Mutating an antibody Fv against an antitoxin

The starting design was an antibody Fv modelled against an antitoxin, possibly a single domain of it. Every structure and binding outcome here was predicted computationally, and none was measured.

Target: MKRIEINKYIVADPQVCHGKPTFVGTRVMVWQVLEMLSAGESSKQIMEAFSSLTERHIKAALDYASSITREGYVVINPKIQVPA

Starting design: VH: QVQLQESGPGLVKPSETLSLTCTVSGGSVSSSLYDWGWIRQPPGKGLEWIGSIDHNGDAYYNPSLKSRVTISVDTSKNQFSLKMNSMTAADTAVYYCAREGGLSDSSGTYGTADVIDYWGQGTLVTVSS VL: QSALTQPPSVSGAPGQRVAISCTGSSANIGGDNSVHWYQQLPRTAPKLLIYGNSNRPSGVPDRFSGSQSGTSASLVITGLQPEDEADYFCQSLDTKLQALVFGTGTKVTVL

This is the structural model for those sequences.
Amino acid sequence: MKRIEINKYIVADPQVCHGKPTFVGTRVMVWQVLEMLSAGESSKQIMEAFSSLTERHIKAALDYASSITREGYVVINPKIQVPA
Amino acid sequence: QVQLQESGPGLVKPSETLSLTCTVSGGSVSSSLYDWGWIRQPPGKGLEWIGSIDHNGDAYYNPSLKSRVTISVDTSKNQFSLKMNSMTAADTAVYYCAREGGLSDSSGTYGTADVIDYWGQGTLVTVSS
Amino acid sequence: QSALTQPPSVSGAPGQRVAISCTGSSANIGGDNSVHWYQQLPRTAPKLLIYGNSNRPSGVPDRFSGSQSGTSASLVITGLQPEDEADYFCQSLDTKLQALVFGTGTKVTVL
């Protein structure tokens, strides 16, 4: 699996958290933030739990989830070029 | 090669509104890998980040300036713009547009979201009564 | 509102080593908060010199190096050249302010 820059804030790097999407420069996984949001936690509570994140990081997690769900169930494959 | 070019008036009267535009070539303001920012430098002084805008058109600002700043993007012209209300002599500065983010480090150290990798040439804005 | 603190000036003779400190807080330097450096030659725009604490973009000579420890960062210029006479700024993201913050700037003078 090759390192993939998903957006300005989110990367899938095989050397970080086994290639799960994380916020650039951290070991915080995007799914952790999405789970806190679904549990009703505020952006402030999330940033208290993960002090390296800003509201822009949390927005980027939602933008990423929105992008995936808009494309249906197509899995991003390193052999298939994603749009830039 | 990405290039950034500021345009707008060099002279603004006190209490009036500054309006600047940055034209991007060699890249796209619609890319999700970058934000597009404005930074200013009073003559002989340091740099101050004003604010930035993402590919969705959502802007975010330096808290000290937020009340009087608006940043917008025009994807059809590949441009982004700065509007700053209520200008005073303290706002006299060189204004730069900039590209933020997009560098990654394959060595296993950080990539960075907050680096400015390209700057415009800058445009001097003088606020004169 | 807070700026990163840098010495106002440093100087050295050609061939010597100079170091520029950049001091911040836990909100802006250290942990996941990396430091970037910009060189501003007289009457020109800043140019990226070092990113992510220690990485050199293509075209930046290896006599420029960066490091970070605690809530401080350092830019070192070895083999100082006359063309290195410029202003140098550090920059990071302040997560409390949710803002990009720049250092106060350091003028390097080549004697």

Numbering is sequential along each chain. Binder residues carry a VH or VL label, and unlabelled residues belong to the target.

VH gripped the target loop containing Lys8 and Tyr9, with VH Asp35 and VH Glu100 forming salt bridges to Lys8. In CDR-H2, VH Asp54 and VH Asp58 paired with Lys59 on a target helix, while CDR-H3 reached Glu5 and Gly25. VL lay against Thr26 and the stretch from Ser51 to Arg56. Each variant was made from, and compared with, the best design so far, called the incumbent.

Variant 1. VH Ser32Ile, VH Leu33Trp and VH Tyr110Ser, applied to the starting design, yielded a looser predicted binder. The larger CDR-H1 side chains added contact, isoleucine with Asn7 and tryptophan with Ile6. In CDR-H3, however, serine only grazed Gly25 where tyrosine had rested against it, and Lys8 lost its hydrogen bond with VH Tyr60 and its packing with VH Glu100. These losses may have outweighed the gains, and the starting design stayed.

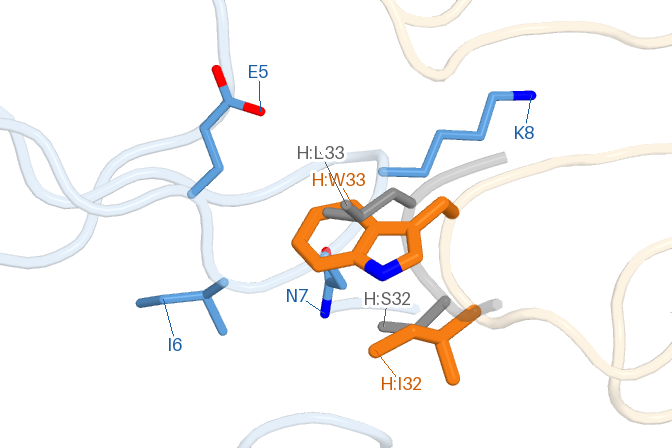
VH Leu33Trp and VH Ser32Ile, old side chains gray and new ones orange, with target Glu5, Ile6, Asn7 and Lys8 in blue. Dashes in these pictures mark polar contacts in a single prediction; the description keeps to bonds found in a majority of the models.

Variant 2. The predicted effect on affinity of VH Glu100Asp, VH Ser104Tyr and VL Gln98Glu was beneficial. In CDR-H3, the tyrosine traded serine's hydrogen bond to Glu5 for broad contact with Arg3, Glu5, Val11 and Val24, a partly nonpolar surface that suits an aromatic ring. VH Asp100 kept the Lys8 salt bridge, and VH Asp114 newly engaged Lys8 and Tyr9. In CDR-L3, VL Glu98 still lay against Thr54 and hydrogen-bonded to the Glu55 backbone, though it lost a bond to Arg56 and brought like charge near Glu55. The ring was a plausible contributor, but the mutations came together, and all three were carried forward.

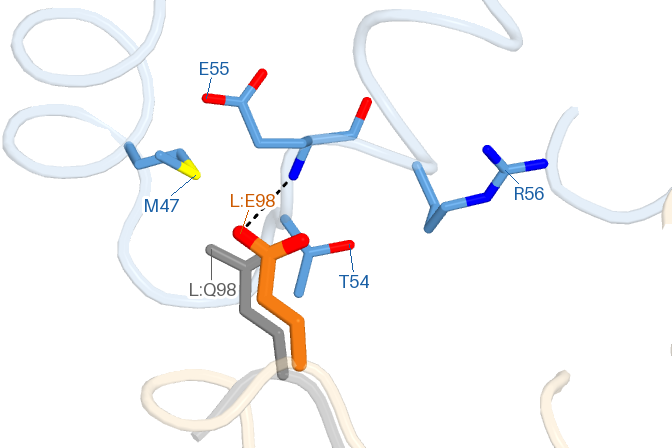
VL Gln98Glu with target Met47, Thr54, Glu55 and Arg56.

Variant 3. With VH Leu33Lys, VH Asp35Trp and VL Glu98Asp present, the binder's hold was predicted to loosen. In CDR-H1, lysine kept the Glu5 contact but dropped Asn7, and tryptophan covered Lys8, Tyr9 and Arg56 at the price of a salt bridge to Lys8. VL Asp98 left Thr54 and Glu55 to pair with Arg56, while VH Tyr60 lost touch with Lys8 and Arg56. Bulk was perhaps a poor substitute for charge beside Lys8.

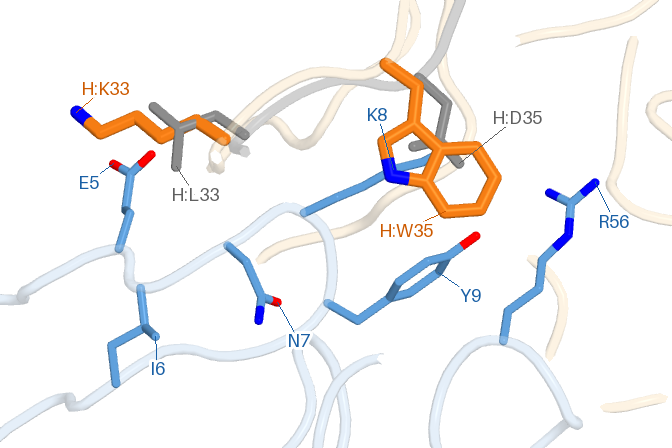
VH Leu33Lys and VH Asp35Trp with target Glu5, Asn7, Lys8, Tyr9 and Arg56.

Variant 4. VH His55Tyr, VH Thr109Lys and VL Asn33Leu, applied to the incumbent, yielded a tighter binder in the prediction. In CDR-L1, leucine settled against Ser52 where asparagine had made no consistent contact, although VL Asp32 stopped packing there. The VH positions stayed peripheral, VH Tyr55 near Asp63 and VH Lys109 near Asp13. Better packing or a weak attraction between lysine and Asp13 could have helped, but neither was tested alone. This variant became the incumbent.

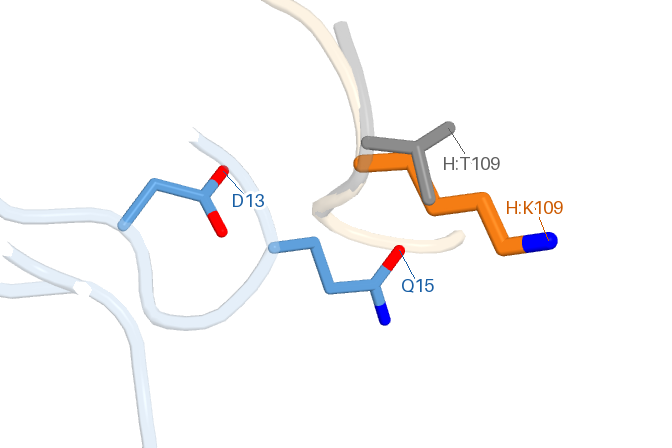
VH Thr109Lys with target Asp13 and Gln15.

Variant 5. The computed effect of VH Tyr34Arg on affinity was favorable. This CDR-H1 residue went from skimming Lys8 to skimming Glu5, without forming a salt bridge. Longer-range attraction to the glutamate was possible, but the contacts did not explain the gain. The arginine joined the incumbent.

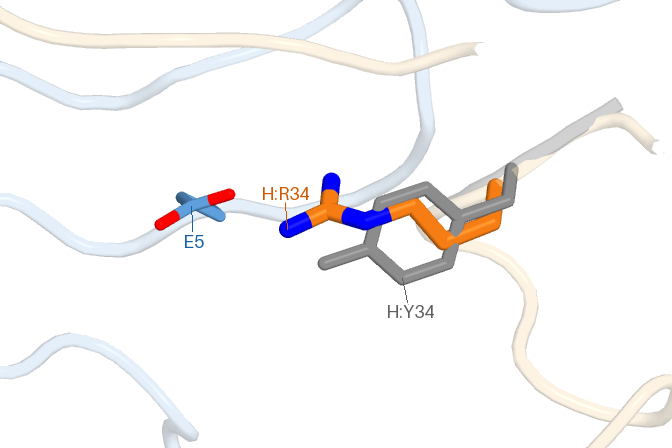
VH Tyr34Arg with target Glu5.

Variant 6. Once VH Tyr104Glu, VH Gly111Ser and VL Glu98Asp were present, the modelled hold loosened greatly. The ring's broad contact gave way to a carboxylate beside the like-charged Glu5. VH Ser111 lacked glycine's backbone hydrogen bond with Gly25, and VL Asp98 exchanged Glu55 for a salt bridge to Arg56. Any of these could have hurt.

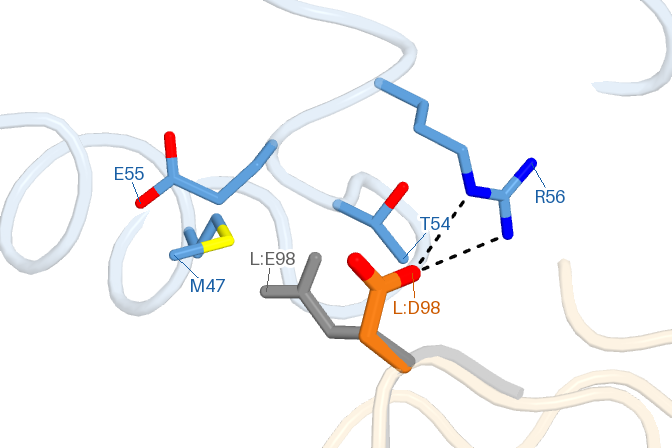
VL Glu98Asp with target Met47, Thr54, Glu55 and Arg56.

Variant 7. VH Tyr104Met, VL Leu33Tyr and VL Glu98Ile together yielded a far looser predicted binder. Methionine reached only Arg3 in the patch the ring had covered, and VL Tyr33 lost leucine's contact with Ser52. Isoleucine lay against Glu55 and Arg56, but its side chain could not hydrogen-bond to the Glu55 backbone. Every site gave something up, so the blame could not be assigned.

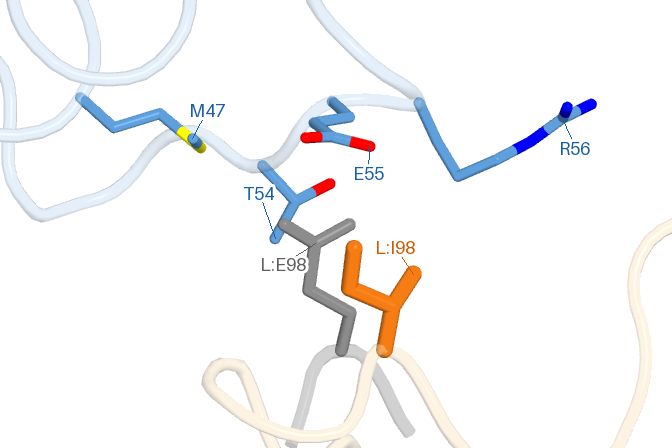
VL Glu98Ile with target Met47, Thr54, Glu55 and Arg56.

Variant 8. The expected effect on affinity of VL Glu98Asn alone was strongly detrimental. Asparagine hydrogen-bonded to Arg56 but abandoned the packing against Thr54 and Glu55 and the bond to the Glu55 backbone. CDR-L1 also lost contact with Thr26 and Ser52. This suggested that glutamate's reach helped seat VL, despite the neighboring negative charge.

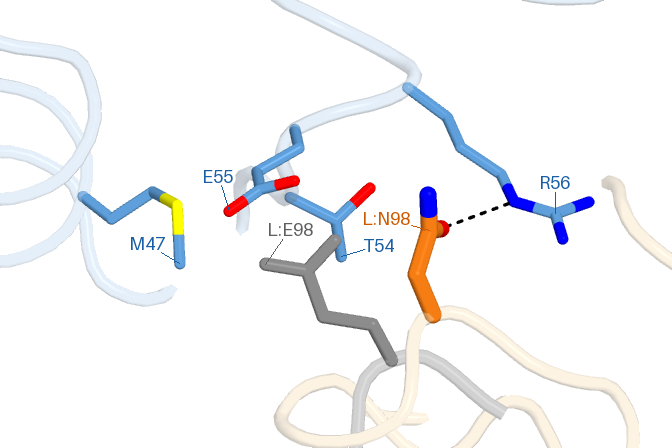
VL Glu98Asn with target Met47, Thr54, Glu55 and Arg56.

Variant 9. With VH Tyr55Phe, VH Gly108Asp and VL Glu98Asp in place, the hold was predicted to weaken sharply. Phenylalanine stayed at the fringe of Asp63, as tyrosine had. VH Asp108 brushed only Arg3, whereas glycine had also approached Asp13 and Gln15. VL Asp98 again favored Arg56 over Glu55. That trade, or repulsion between VH Asp108 and Asp13, may have been responsible.

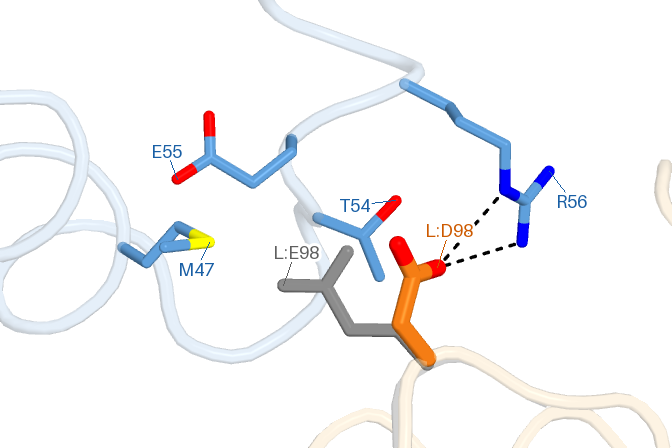
VL Glu98Asp with target Met47, Thr54, Glu55 and Arg56.

Variant 10. VL Asp32Leu, applied by itself, yielded a much looser modelled binder. Leucine kept this CDR-L1 position's contact with Thr26 and added Ser52, so the contacts did not account for the drop. A nonpolar side chain may simply have been ill suited to these small polar neighbors.

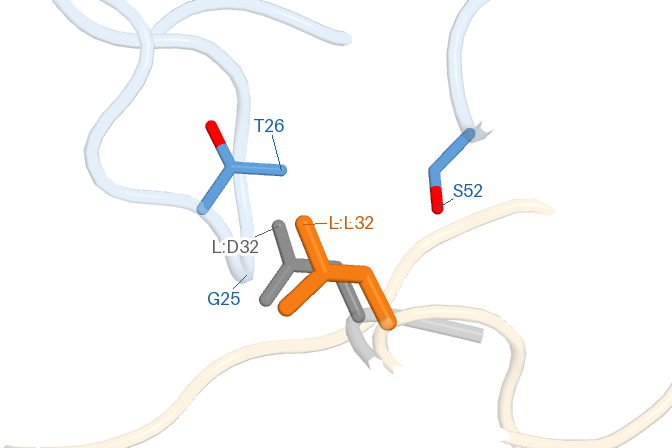
VL Asp32Leu with target Gly25, Thr26 and Ser52.

Variant 11. The effect of VH Tyr104Glu on predicted affinity was severely detrimental. Where tyrosine had spanned Arg3, Glu5, Val11 and Val24, glutamate found no lasting partner. With no other contacts changing, this was good evidence that the ring mattered, though repulsion from Glu5 may have added to the cost.

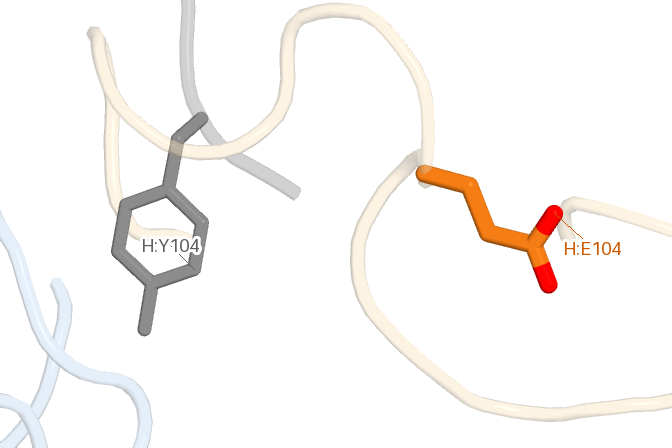
VH Tyr104Glu, with the old binder laid onto the new pose and no target residue near enough to draw.

Variant 12. Provided VH Gly111Leu was present, the computed hold was much weaker. The backbone hydrogen bond with Gly25 survived, and leucine gained contact with Val11 and Val24. VH Tyr104 lost those same valines, so the new side chain seemed to have crowded the ring off its patch.

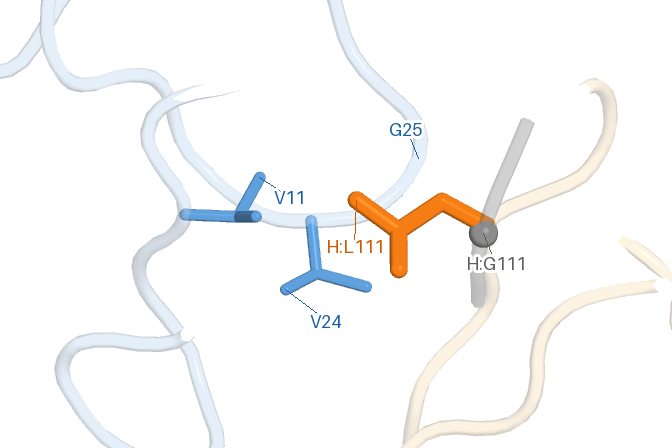
VH Gly111Leu with target Val11, Val24 and Gly25.

Variant 13. VH Gly102Pro yielded a binder predicted to be about equivalent to the incumbent. Proline pressed against Lys8, which this CDR-H3 glycine had only grazed. VH Ala113 gained contact with Val24, while VH Asp114 lost its packing with Tyr9. The changes may have cancelled out, and the mutation was not kept.

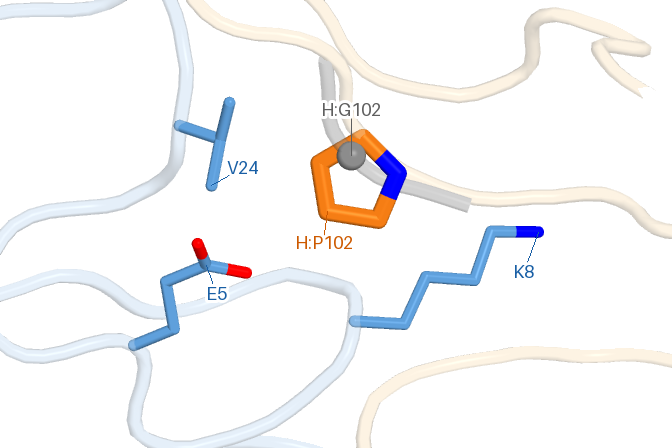
VH Gly102Pro with target Glu5, Lys8 and Val24.

Variant 14. The predicted effect on affinity of VH Leu33Met, VH Asp35Tyr and VH Gly108Tyr was heavily detrimental. The variant could not be placed reliably on the target, so its contacts were unknown. Previously, the leucine had lain against Glu5 and Asn7, the aspartate had paired with Lys8, and the glycine had sat at the interface's edge. Removing the charge beside Lys8 was a reasonable suspect, as in variant 3.

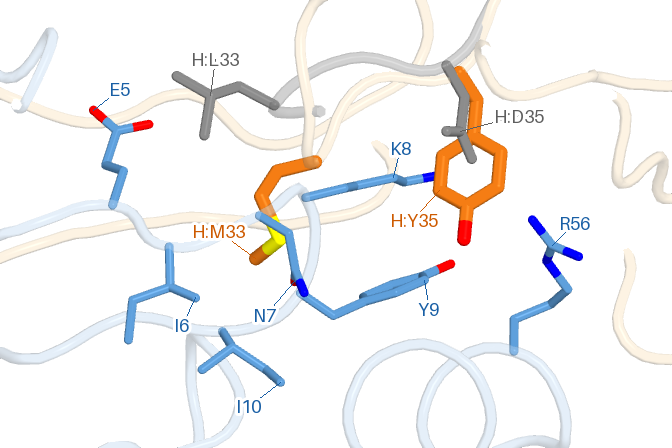
VH Leu33Met and VH Asp35Tyr, laid onto the earlier design's pose, with target Glu5, Asn7, Lys8, Tyr9 and Arg56.

Variant 15. With VH Gly101Pro present, the hold was expected to loosen drastically. The glycine had made only glancing contact with Lys8, and the variant gave no trustworthy bound arrangement. Since proline restricts the backbone, it may have prevented CDR-H3 from adopting its binding shape, even though it was tolerated one position along.

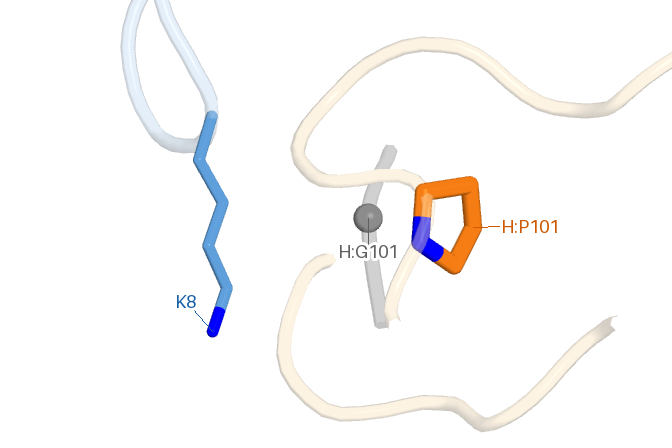
VH Gly101Pro, laid onto the earlier design's pose, with target Lys8.

Variant 16. VH Tyr104Arg, applied to the incumbent, yielded a far weaker predicted binder. Arginine retained none of the ring's contacts and formed no stable pair with Glu5. New VL hydrogen bonds to Ser51 and Ser52 did not compensate. As both charges had now fared badly here, the patch appeared to reward a broad, neutral side chain.

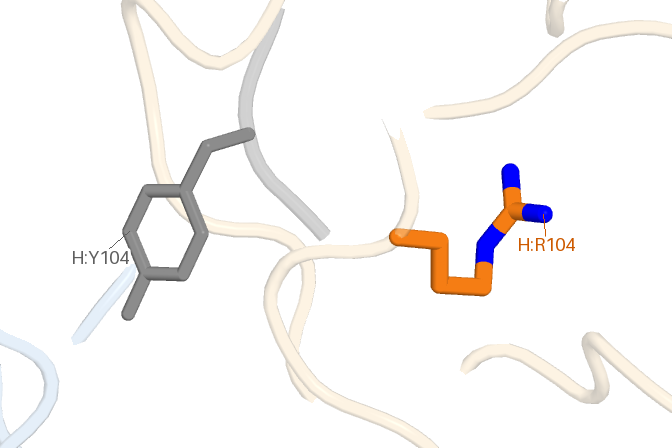
VH Tyr104Arg, with the old binder laid onto the new pose and no target residue near enough to draw.

Variant 17. The modelled effect on affinity of VH Tyr110Val, VH Gly111Ile and VL Glu98Asp was strongly unfavorable. Valine lost tyrosine's contact with Gly25. Isoleucine lost the backbone bond to Gly25 and took over Val24 from VH Tyr104, resembling the apparent crowding in variant 12. VL Asp98 touched Thr54 and Arg56 but no longer held Glu55. Each change may have contributed.

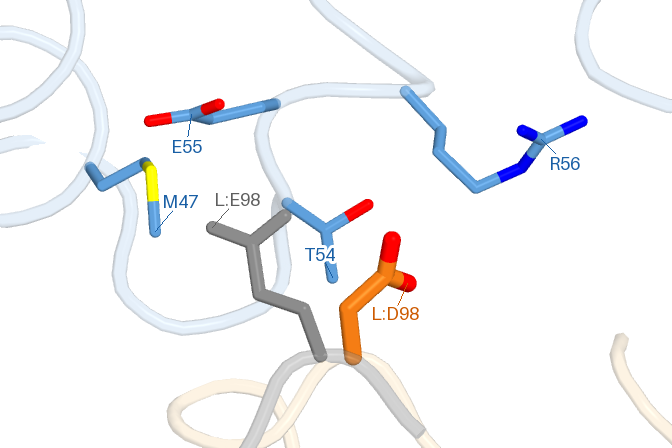
VL Glu98Asp with target Met47, Thr54, Glu55 and Arg56.

Variant 18. When VH Ser32Asn, VH Ser106Lys and VL Asp32Thr were present, the predicted hold loosened. Asparagine kept the backbone bond with Lys8, adding contact with Asn7 and a hydrogen bond to the Ile6 backbone. Threonine stayed against Thr26 and hydrogen-bonded to Ser52, while VH Lys106, like the serine before it, had no regular partner. These contacts did not explain the loss.

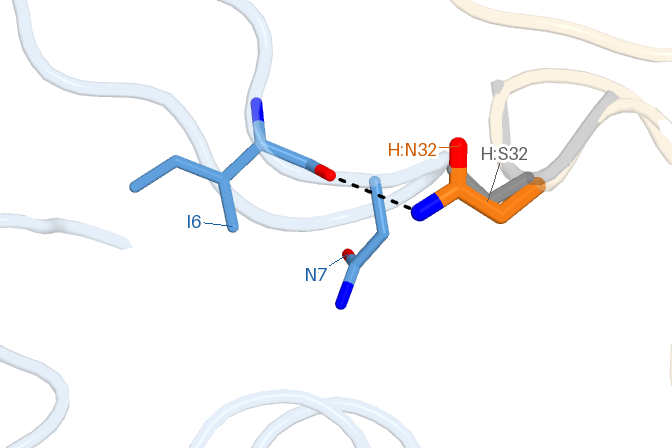
VH Ser32Asn with target Ile6 and Asn7.

The best design overall was variant 5, carrying VH Tyr34Arg, VH His55Tyr, VH Glu100Asp, VH Ser104Tyr, VH Thr109Lys, VL Asn33Leu and VL Gln98Glu. It was predicted to bind far better than the start, with a confidently modelled interface.

Final design: VH: QVQLQESGPGLVKPSETLSLTCTVSGGSVSSSLRDWGWIRQPPGKGLEWIGSIDYNGDAYYNPSLKSRVTISVDTSKNQFSLKMNSMTAADTAVYYCARDGGLYDSSGKYGTADVIDYWGQGTLVTVSS VL: QSALTQPPSVSGAPGQRVAISCTGSSANIGGDLSVHWYQQLPRTAPKLLIYGNSNRPSGVPDRFSGSQSGTSASLVITGLQPEDEADYFCQSLDTKLEALVFGTGTKVTVL

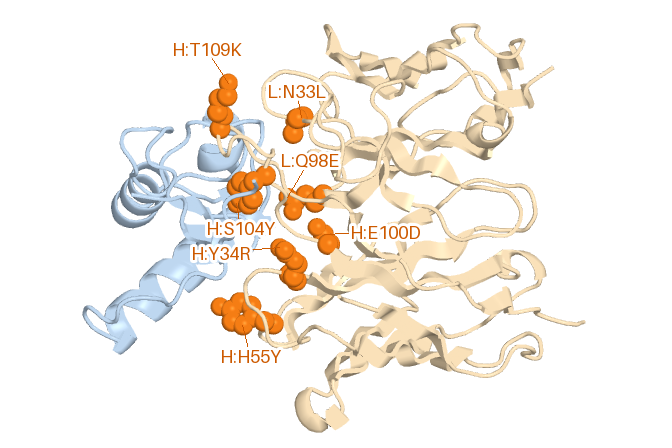
The whole final complex, target pale blue and binder pale orange, with side chains that differ from the start as orange spheres.

Taken together, the predictions favored acidic side chains around target Lys8, supplied by VH Asp35, VH Asp100 and VH Asp114, and a tyrosine at VH 104 across Arg3, Glu5, Val11 and Val24. Beside that ring they favored VH Gly111, which bonded to the Gly25 backbone and apparently left room for it. On VL, they preferred VL Asp32 against Thr26, VL Leu33 against Ser52, and VL Glu98 reaching Thr54 and the Glu55 backbone. Arginine at VH 34 helped for unclear reasons, and the CDR-H2 salt bridges to Lys59 persisted but were never tested.

The clearest things to avoid were a charge at VH 104, bulk at VH 111, proline at VH 101, leucine at VL 32 and asparagine at VL 98. Aromatics at VH 35 and aspartate at VL 98 also appeared only in weaker predicted binders, though always alongside other mutations. Added contact was a poor guide by itself, especially when it came at the expense of an existing interaction.